# Mutational analysis of a minibinder against a DUF4440 domain-containing protein

The target is a DUF4440 domain-containing protein from Burkholderiaceae.

Target sequence: MTTGPDFFDLAHKLEDTRWQLLLNADANALTDLLSDDLQFVHSSGLKDDKTNYLDAVRAGTVIYRSANSRIETVVPLGDESFVASGALKMEATVRGTERSLHSLFMVVWRREQETWRLVAHQTTLLPA

Starting binder sequence: SDQMERLFKNHYQNFKILLKLFPNDKELVYKLFKSFFERMIYALENFDDDDDDDDDDDDDDKDS

Predicted starting complex, target first:
Amino acid sequence: MTTGPDFFDLAHKLEDTRWQLLLNADANALTDLLSDDLQFVHSSGLKDDKTNYLDAVRAGTVIYRSANSRIETVVPLGDESFVASGALKMEATVRGTERSLHSLFMVVWRREQETWRLVAHQTTLLPA
Amino acid sequence: SDQMERLFKNHYQNFKILLKLFPNDKELVYKLFKSFFERMIYALENFDDDDDDDDDDDDDDKDS
């Protein structure tokens, strides 16, 4: 039985799923989690579509070793979309160098057919 | 200042993305944009609090 979503719980579940896939570098599973309309704005200002984002995951440009995400705000827009934002701390290897990263994020999730997919993502890197 | 310019450009990109995704909810999109901007400013201001800057043994990543 499926009940209507508690959007905070849904946001946590989706963010946890996304991070597990990223920590495992599972580009194939990520393909299904990402909307074909994805726009991913990196802290550098680069904007990736779905294809470019997945290519970067496959290439191992950034390798995540751990991630701790805190969702601070969730705003539903009807029953089929929500915007969530919060803070994120990561340990990663970026182009071969180990980094500890602290960022703010905002994400948009949308239900497409029967699946929730990430359709927009933006991060802001904070000073360490 | 390049970092700040990049932050503003990214936030502006995000606003345009939100407006395209939610064209019938402009007031809510504006509130989301403002709230996240305020959150970002708060984080930057509290980082500048010099509560312990013991020196520079931190080498921050500039690119991520």

All structures and effects described here are computed predictions, untested by experiment.

## The first helix

With I17T/L18H/D25H in place, the binder is predicted to fall far short of its parent, the starting design. In the parent, Ile17 rests on target Gln39, Leu18 grazes target Val83, Met106 and Val108, and Asp25 lies against target Leu77. The variant has no reliably modelled binding mode. Placing polar side chains at 17 and 18, beside a largely hydrophobic strand surface, is a plausible cause.

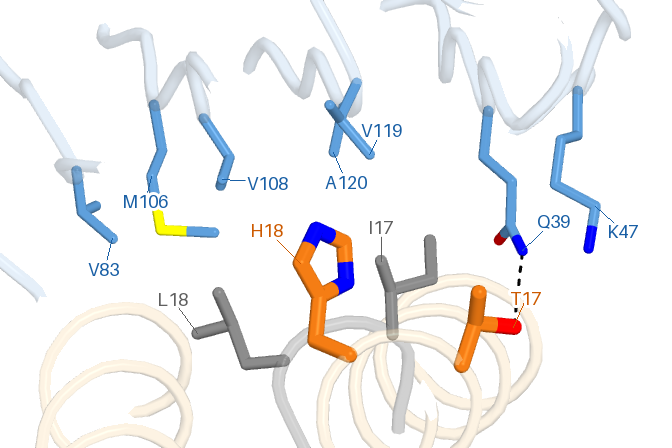
L18H and I17T near target Gln39, Val83, Met106 and Val108, with old side chains in gray, new ones in orange and target residues in blue. Here and below, any dashes link polar atoms that lie close in one sampled model; the discussion ignores those that don't recur across predictions.

For N10A/K62R, predicted binding is sharply down, again without a dependable placement on the target. The parent's Asn10 touches target Val41 and hydrogen-bonds to the backbone of target His42 and Ser43, whereas Lys62 has no stable partner. Alanine cannot form these side-chain bonds, making N10A the likelier cause.

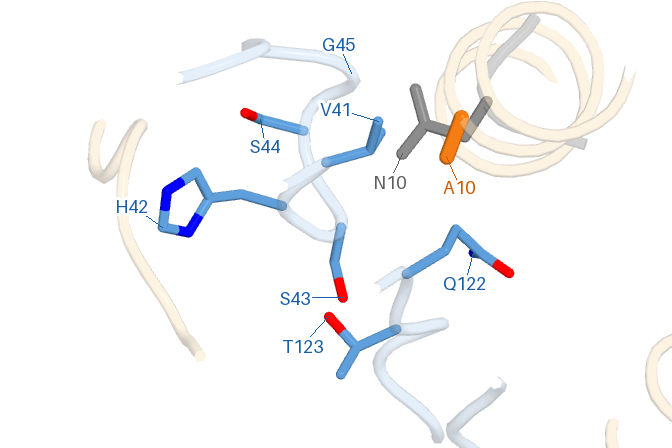
N10A beside target Val41, His42 and Ser43.

## The second helix and the adjoining loop

The computed verdict on R6S/L32Y/F47I is greatly reduced binding. Tyr32 keeps leucine's contacts with target Val75 and Val83, reaches target Met106 and hydrogen-bonds to target Ser85. However, Ser6 only brushes target Ser43 where arginine lay against Ser44, and Ile47 retains target Pro127 but not Ala128. Binder Asn10 also loses target Val41 and its bond to His42. These losses may outweigh the tyrosine's gains.

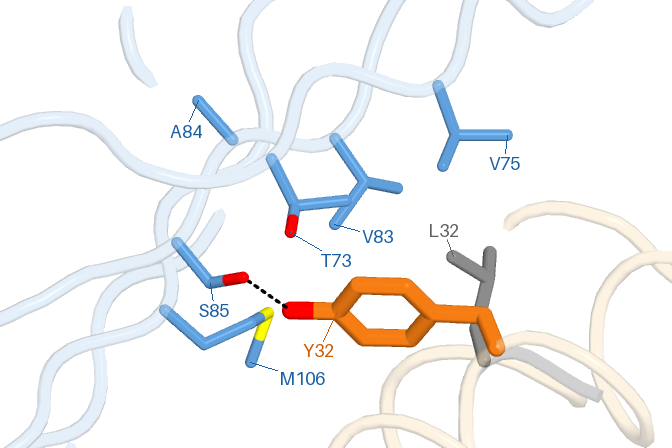
L32Y among target Val75, Val83, Ser85 and Met106.

Introducing L44F/F47W is expected to leave binding about the same. Phe44 adds target Leu126 to the Pro127 contact made by leucine, while Trp47 keeps target Pro127 and gives up Ala128. This target loop seems to accommodate larger rings without rewarding them, and the parent is retained.

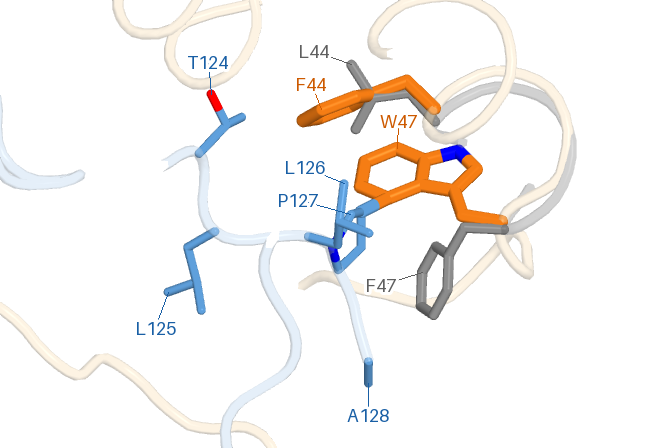
F47W and L44F along target Leu126, Pro127 and Ala128.

Once it carries F36Y/R39H, the binder is predicted to hold the target more loosely. Phe36 spans target Ser85, Leu104, Phe105 and Met106, but Tyr36 touches only Met106. His39 lies along target residues 104–106 and hydrogen-bonds to Thr124, yet forfeits arginine's salt bridge to target Glu72. The binder shifts, and Asn10 loses both bonds to the target backbone. Removing the positive charge near target Arg70 apparently does not compensate.

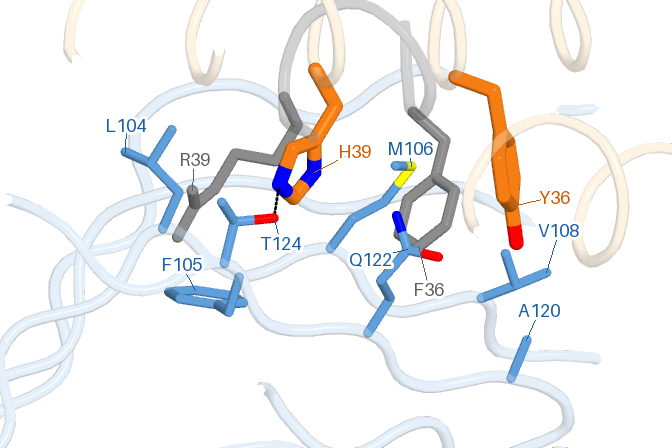
R39H and F36Y near target Leu104, Met106 and Thr124, with the old binder superimposed on the new pose.

If the binder acquires F47L/K62R, the modelled complex becomes more stable. Leu47 keeps target Pro127 and releases Ala128. Unlike the lysine it replaces, Arg62 engages the target, touching His42, Leu46 and Ala56 and forming a salt bridge with Asp48. Neighbouring binder Asp61 gains a salt bridge to target Arg95. Anchoring the acidic tail could explain the gain, although the mutations are not separated. This variant becomes the parent.

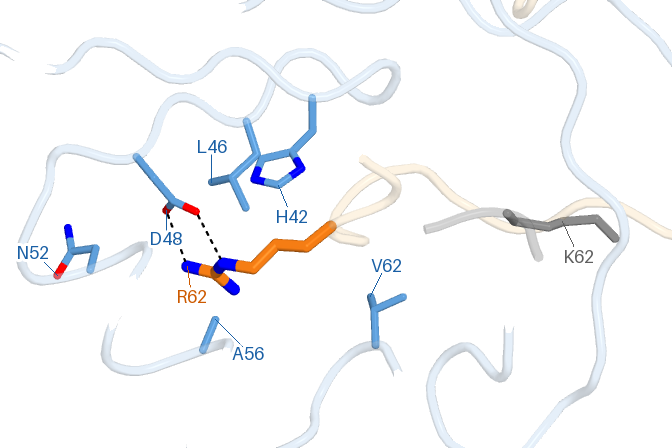
K62R near target His42, Leu46, Asp48 and Ala56, with the old binder superimposed on the new pose.

With Y12E/L28Q/F36L added, the binder is predicted to outperform that parent. Position 12 has no lasting target contact before or after. Gln28 keeps target Leu77 but leaves Val75, and Leu36 touches only Met106 of phenylalanine's four target partners. The gains appear on the first helix, where Asn10 reaches target Thr124 and Asn14 meets target Met106 and hydrogen-bonds to Gln122. A smaller residue at 36 may let this helix settle more favorably.

This variant becomes the parent, carrying all five mutations forward. In its model, binder Ile17 lies on target Met106 and Gln122, while binder Asp25, Asp61 and Arg62 no longer make steady contacts.

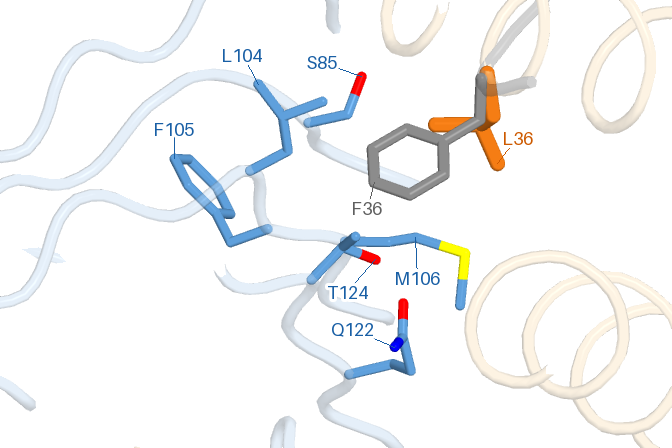
F36L near target Ser85, Leu104, Phe105 and Met106.

## The central strands and the binder's tail

The prediction for N14L/D63I is that binding goes down. Leu14 still touches target Met106 and Gln122 but cannot reproduce asparagine's hydrogen bond to Gln122, and binder Ile17 loses both of these partners. Position 63, previously unengaged, now bonds through its backbone to target Ser43, evidently too little to compensate.

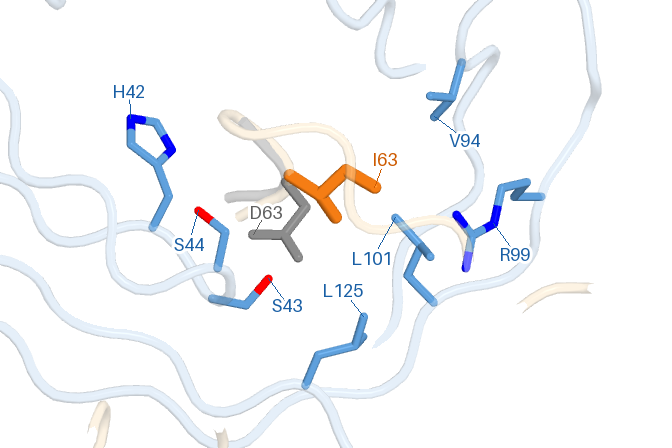
D63I near target His42, Ser43 and Ser44.

The modelled verdict on N14L/Y42E is reduced binding. Binder position 42 stays clear of the target as either residue. Leu14 again lacks the bond to target Gln122, and binder Ile17 moves from target Met106 and Gln122 toward Gln39. Since both N14L variants share these losses, the asparagine's amide probably helps position the helix in a way that a similarly sized hydrocarbon cannot.

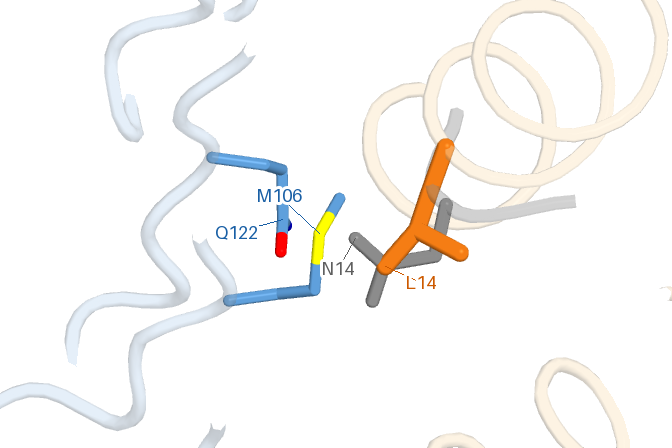
N14L against target Met106 and Gln122.

Introducing L7F/R62I is predicted to lower binding substantially. Phe7 adds target Pro127 to leucine's Thr124 contact, and Ile62 finds target Val94 and Leu101 where arginine had no fixed partner. Meanwhile, binder Ile17 loses target Gln122 and binder Met40 loses target Leu104. The new peripheral contacts may come at the expense of the central fit.

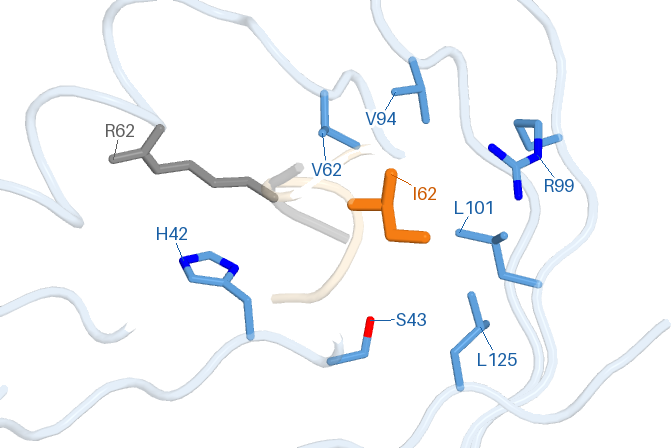
R62I near target Val94 and Leu101.

Once Q13E/D25F/L36Q is adopted, the binder is expected to bind far more loosely. Glu13 exchanges glutamine's contact with target Val41 for a salt bridge to target Lys47, and Phe25 reaches target Leu77 and Gly78. Gln36 touches target Met106 as leucine does, but binder Asn14 and Ile17 both lose that methionine. A polar amide may suit this hydrophobic patch poorly, though its effect is not isolated.

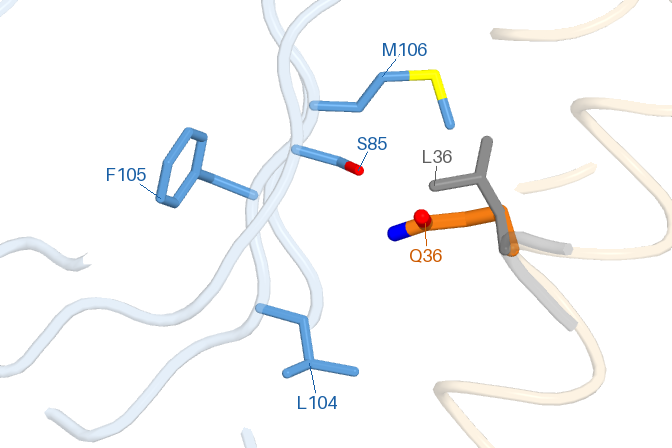
L36Q near target Leu104, Phe105 and Met106.

Assuming the binder acquires D25F/D61E, the computed complex is less stable. Both positions gain target contacts that the aspartates lack: Phe25 meets Leu77 and Gly78, while Glu61 touches Leu46 and makes a backbone hydrogen bond with Ser44. Binder Ile17 once more leaves target Met106 and Gln122, suggesting that these central contacts matter more.

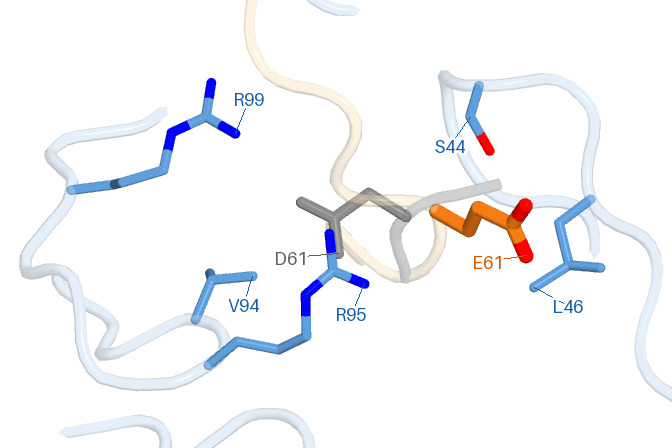
D61E near target Ser44 and Leu46.

## The target's aromatic pocket and surrounding surface

With L7Y/S64Y in place, the binder is predicted to underperform the parent. Tyr7 keeps target Thr124 and adds Pro127. Binder Tyr64, replacing an unengaged serine, settles among target Trp19, Leu22, Phe40, Tyr53, Tyr64, Met90 and His121, and hydrogen-bonds to Tyr53. The chemistry looks suitable, but binder Ile17 loses target Gln122 and binder Leu44 loses target Pro127. Immobilizing a highly charged tail may also carry a cost.

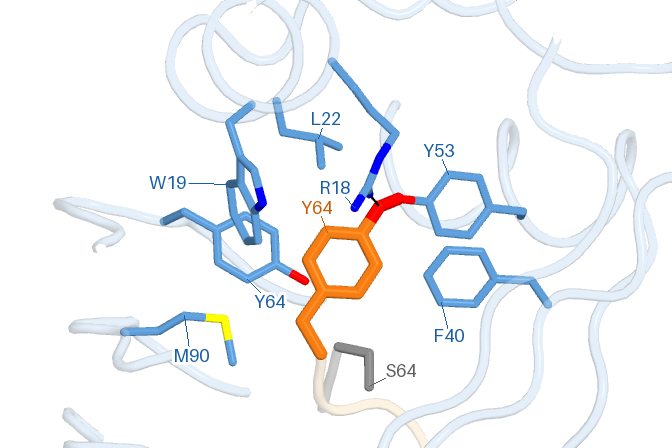
S64Y among target Trp19, Leu22, Phe40, Tyr53, Tyr64 and Met90.

For D25F/D63I/S64Q, computed binding is steeply down. All three positions gain contacts. Phe25 covers target Leu77 and Gly78, Ile63 lies against target residues including Val94 and Leu101, and Gln64 enters the pocket, hydrogen-bonding to target Arg18 and His121. However, binder Asn10 loses target Thr124 and its bond to Ser43, and binder Ile17 loses target Met106. Docking the tail may thus disturb the first helix.

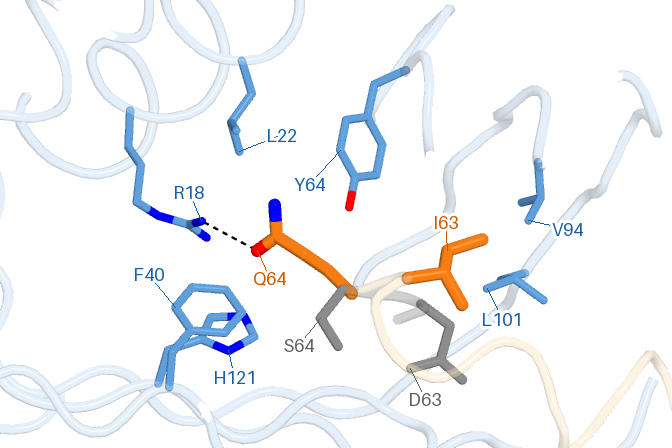
S64Q and D63I near target Arg18, Phe40, Val94, Leu101 and His121.

The predicted verdict on L21A/L36V/D56L is severely reduced binding. The parent's Leu21 sits on target Val108 and Val119, Leu36 sits on target Met106, and Asp56 has no regular partner. The variant cannot be placed on the target with confidence. Shortening both leucines probably removes hydrophobic support from both helices at once.

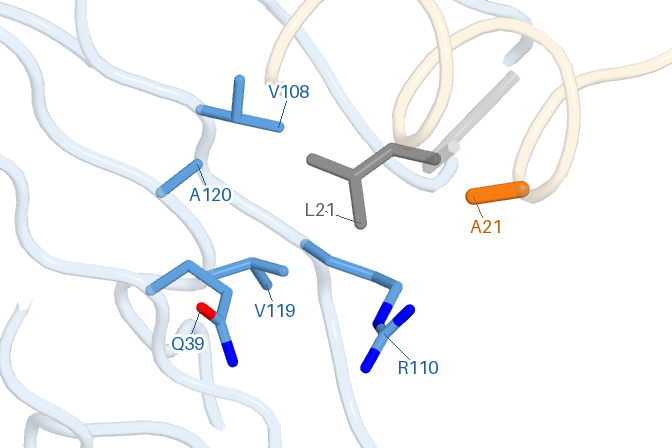
L21A near target Val108 and Val119.

Introducing Q3R/D25F/D59P is expected to weaken binding greatly. Arg3 touches target Pro127 as glutamine does, Phe25 again finds target Leu77 and Gly78, and Pro59 brings an unengaged position onto target Val62 and Leu101. Binder Asn10 loses target Thr124, and binder Ile17 slips from target Met106 and Gln122 toward Gln39. Every D25F variant fares poorly, although that mutation never appears alone.

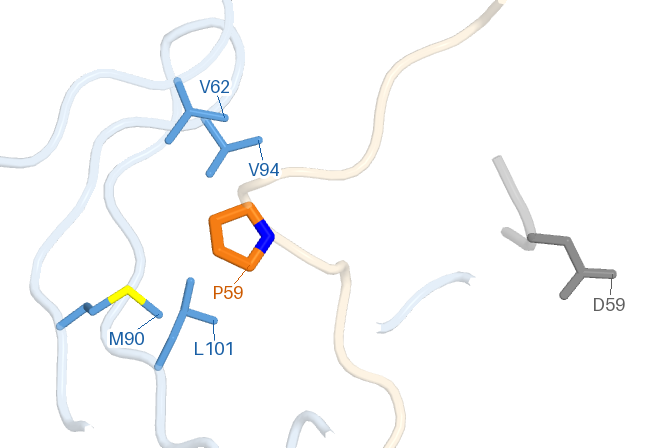
D59P near target Val62 and Leu101, with the old binder superimposed on the new pose.

Once it carries L32A/S64D, the binder is predicted to grip the target much more loosely. Ala32 still touches target Val75 and Val83, but with less bulk than leucine, and binder Phe22 and Ile17 lose target Val83 and Gln122, respectively. Asp64, unlike serine, hydrogen-bonds to target Tyr64 and His121. Thinner hydrophobic packing and a charge in a largely nonpolar pocket could both contribute.

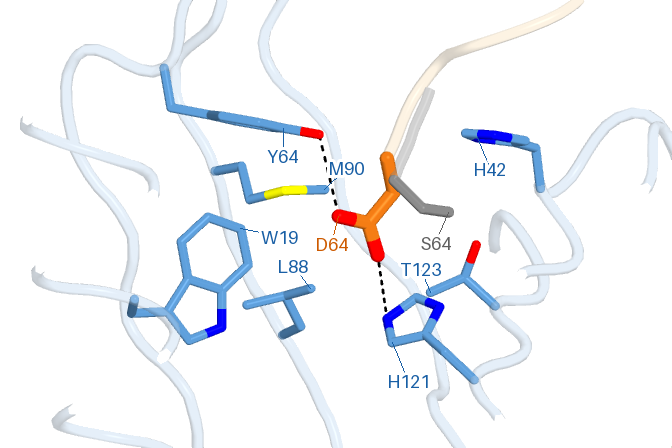
S64D near target Tyr64, Met90, His121 and Thr123.

## What the target asks of a binder

The best design carries Y12E/L28Q/F36L/F47L/K62R. It has a confidently modelled interface and is predicted to bind far better than the starting design.

Final binder sequence: SDQMERLFKNHEQNFKILLKLFPNDKEQVYKLFKSLFERMIYALENLDDDDDDDDDDDDDDRDS

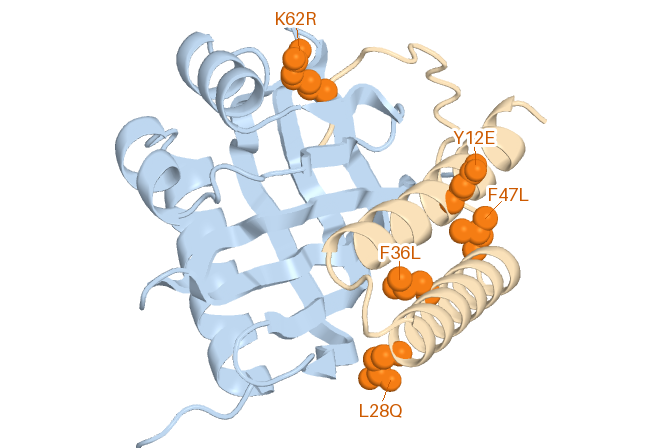
The final complex, with the target in pale blue, the binder in pale orange and the side chains that differ from the start as orange spheres.

Because the mutations come in combinations, preferences at single positions are inferences. The predictions favor two helices that cover the target's strands with substantial hydrophobic side chains. Binder Ile17, Leu18 and Leu36 gather around target Met106, Leu21 covers target Val108 and Val119, and Phe22 and Leu32 share target Val83. At 36, the best design uses leucine, while variants with tyrosine, glutamine or valine fare worse.

The models also favor precisely placed polar groups: binder Asn10 bonding to the backbone of target Ser43, Asn14 to target Gln122, and Arg39 pairing with target Glu72. Binder positions 44 and 47 suit nonpolar residues against target Pro127, with no evident benefit from larger rings. Arginine is retained at binder position 62, although its contacts do not persist.

The predictions argue against shrinking the interface leucines, replacing the two bonding asparagines with nonpolar residues, or placing phenylalanine at binder position 25. They also discourage adding contacts through the tail when doing so unseats the first helix, particularly binder Ile17 from target Met106 and Gln122.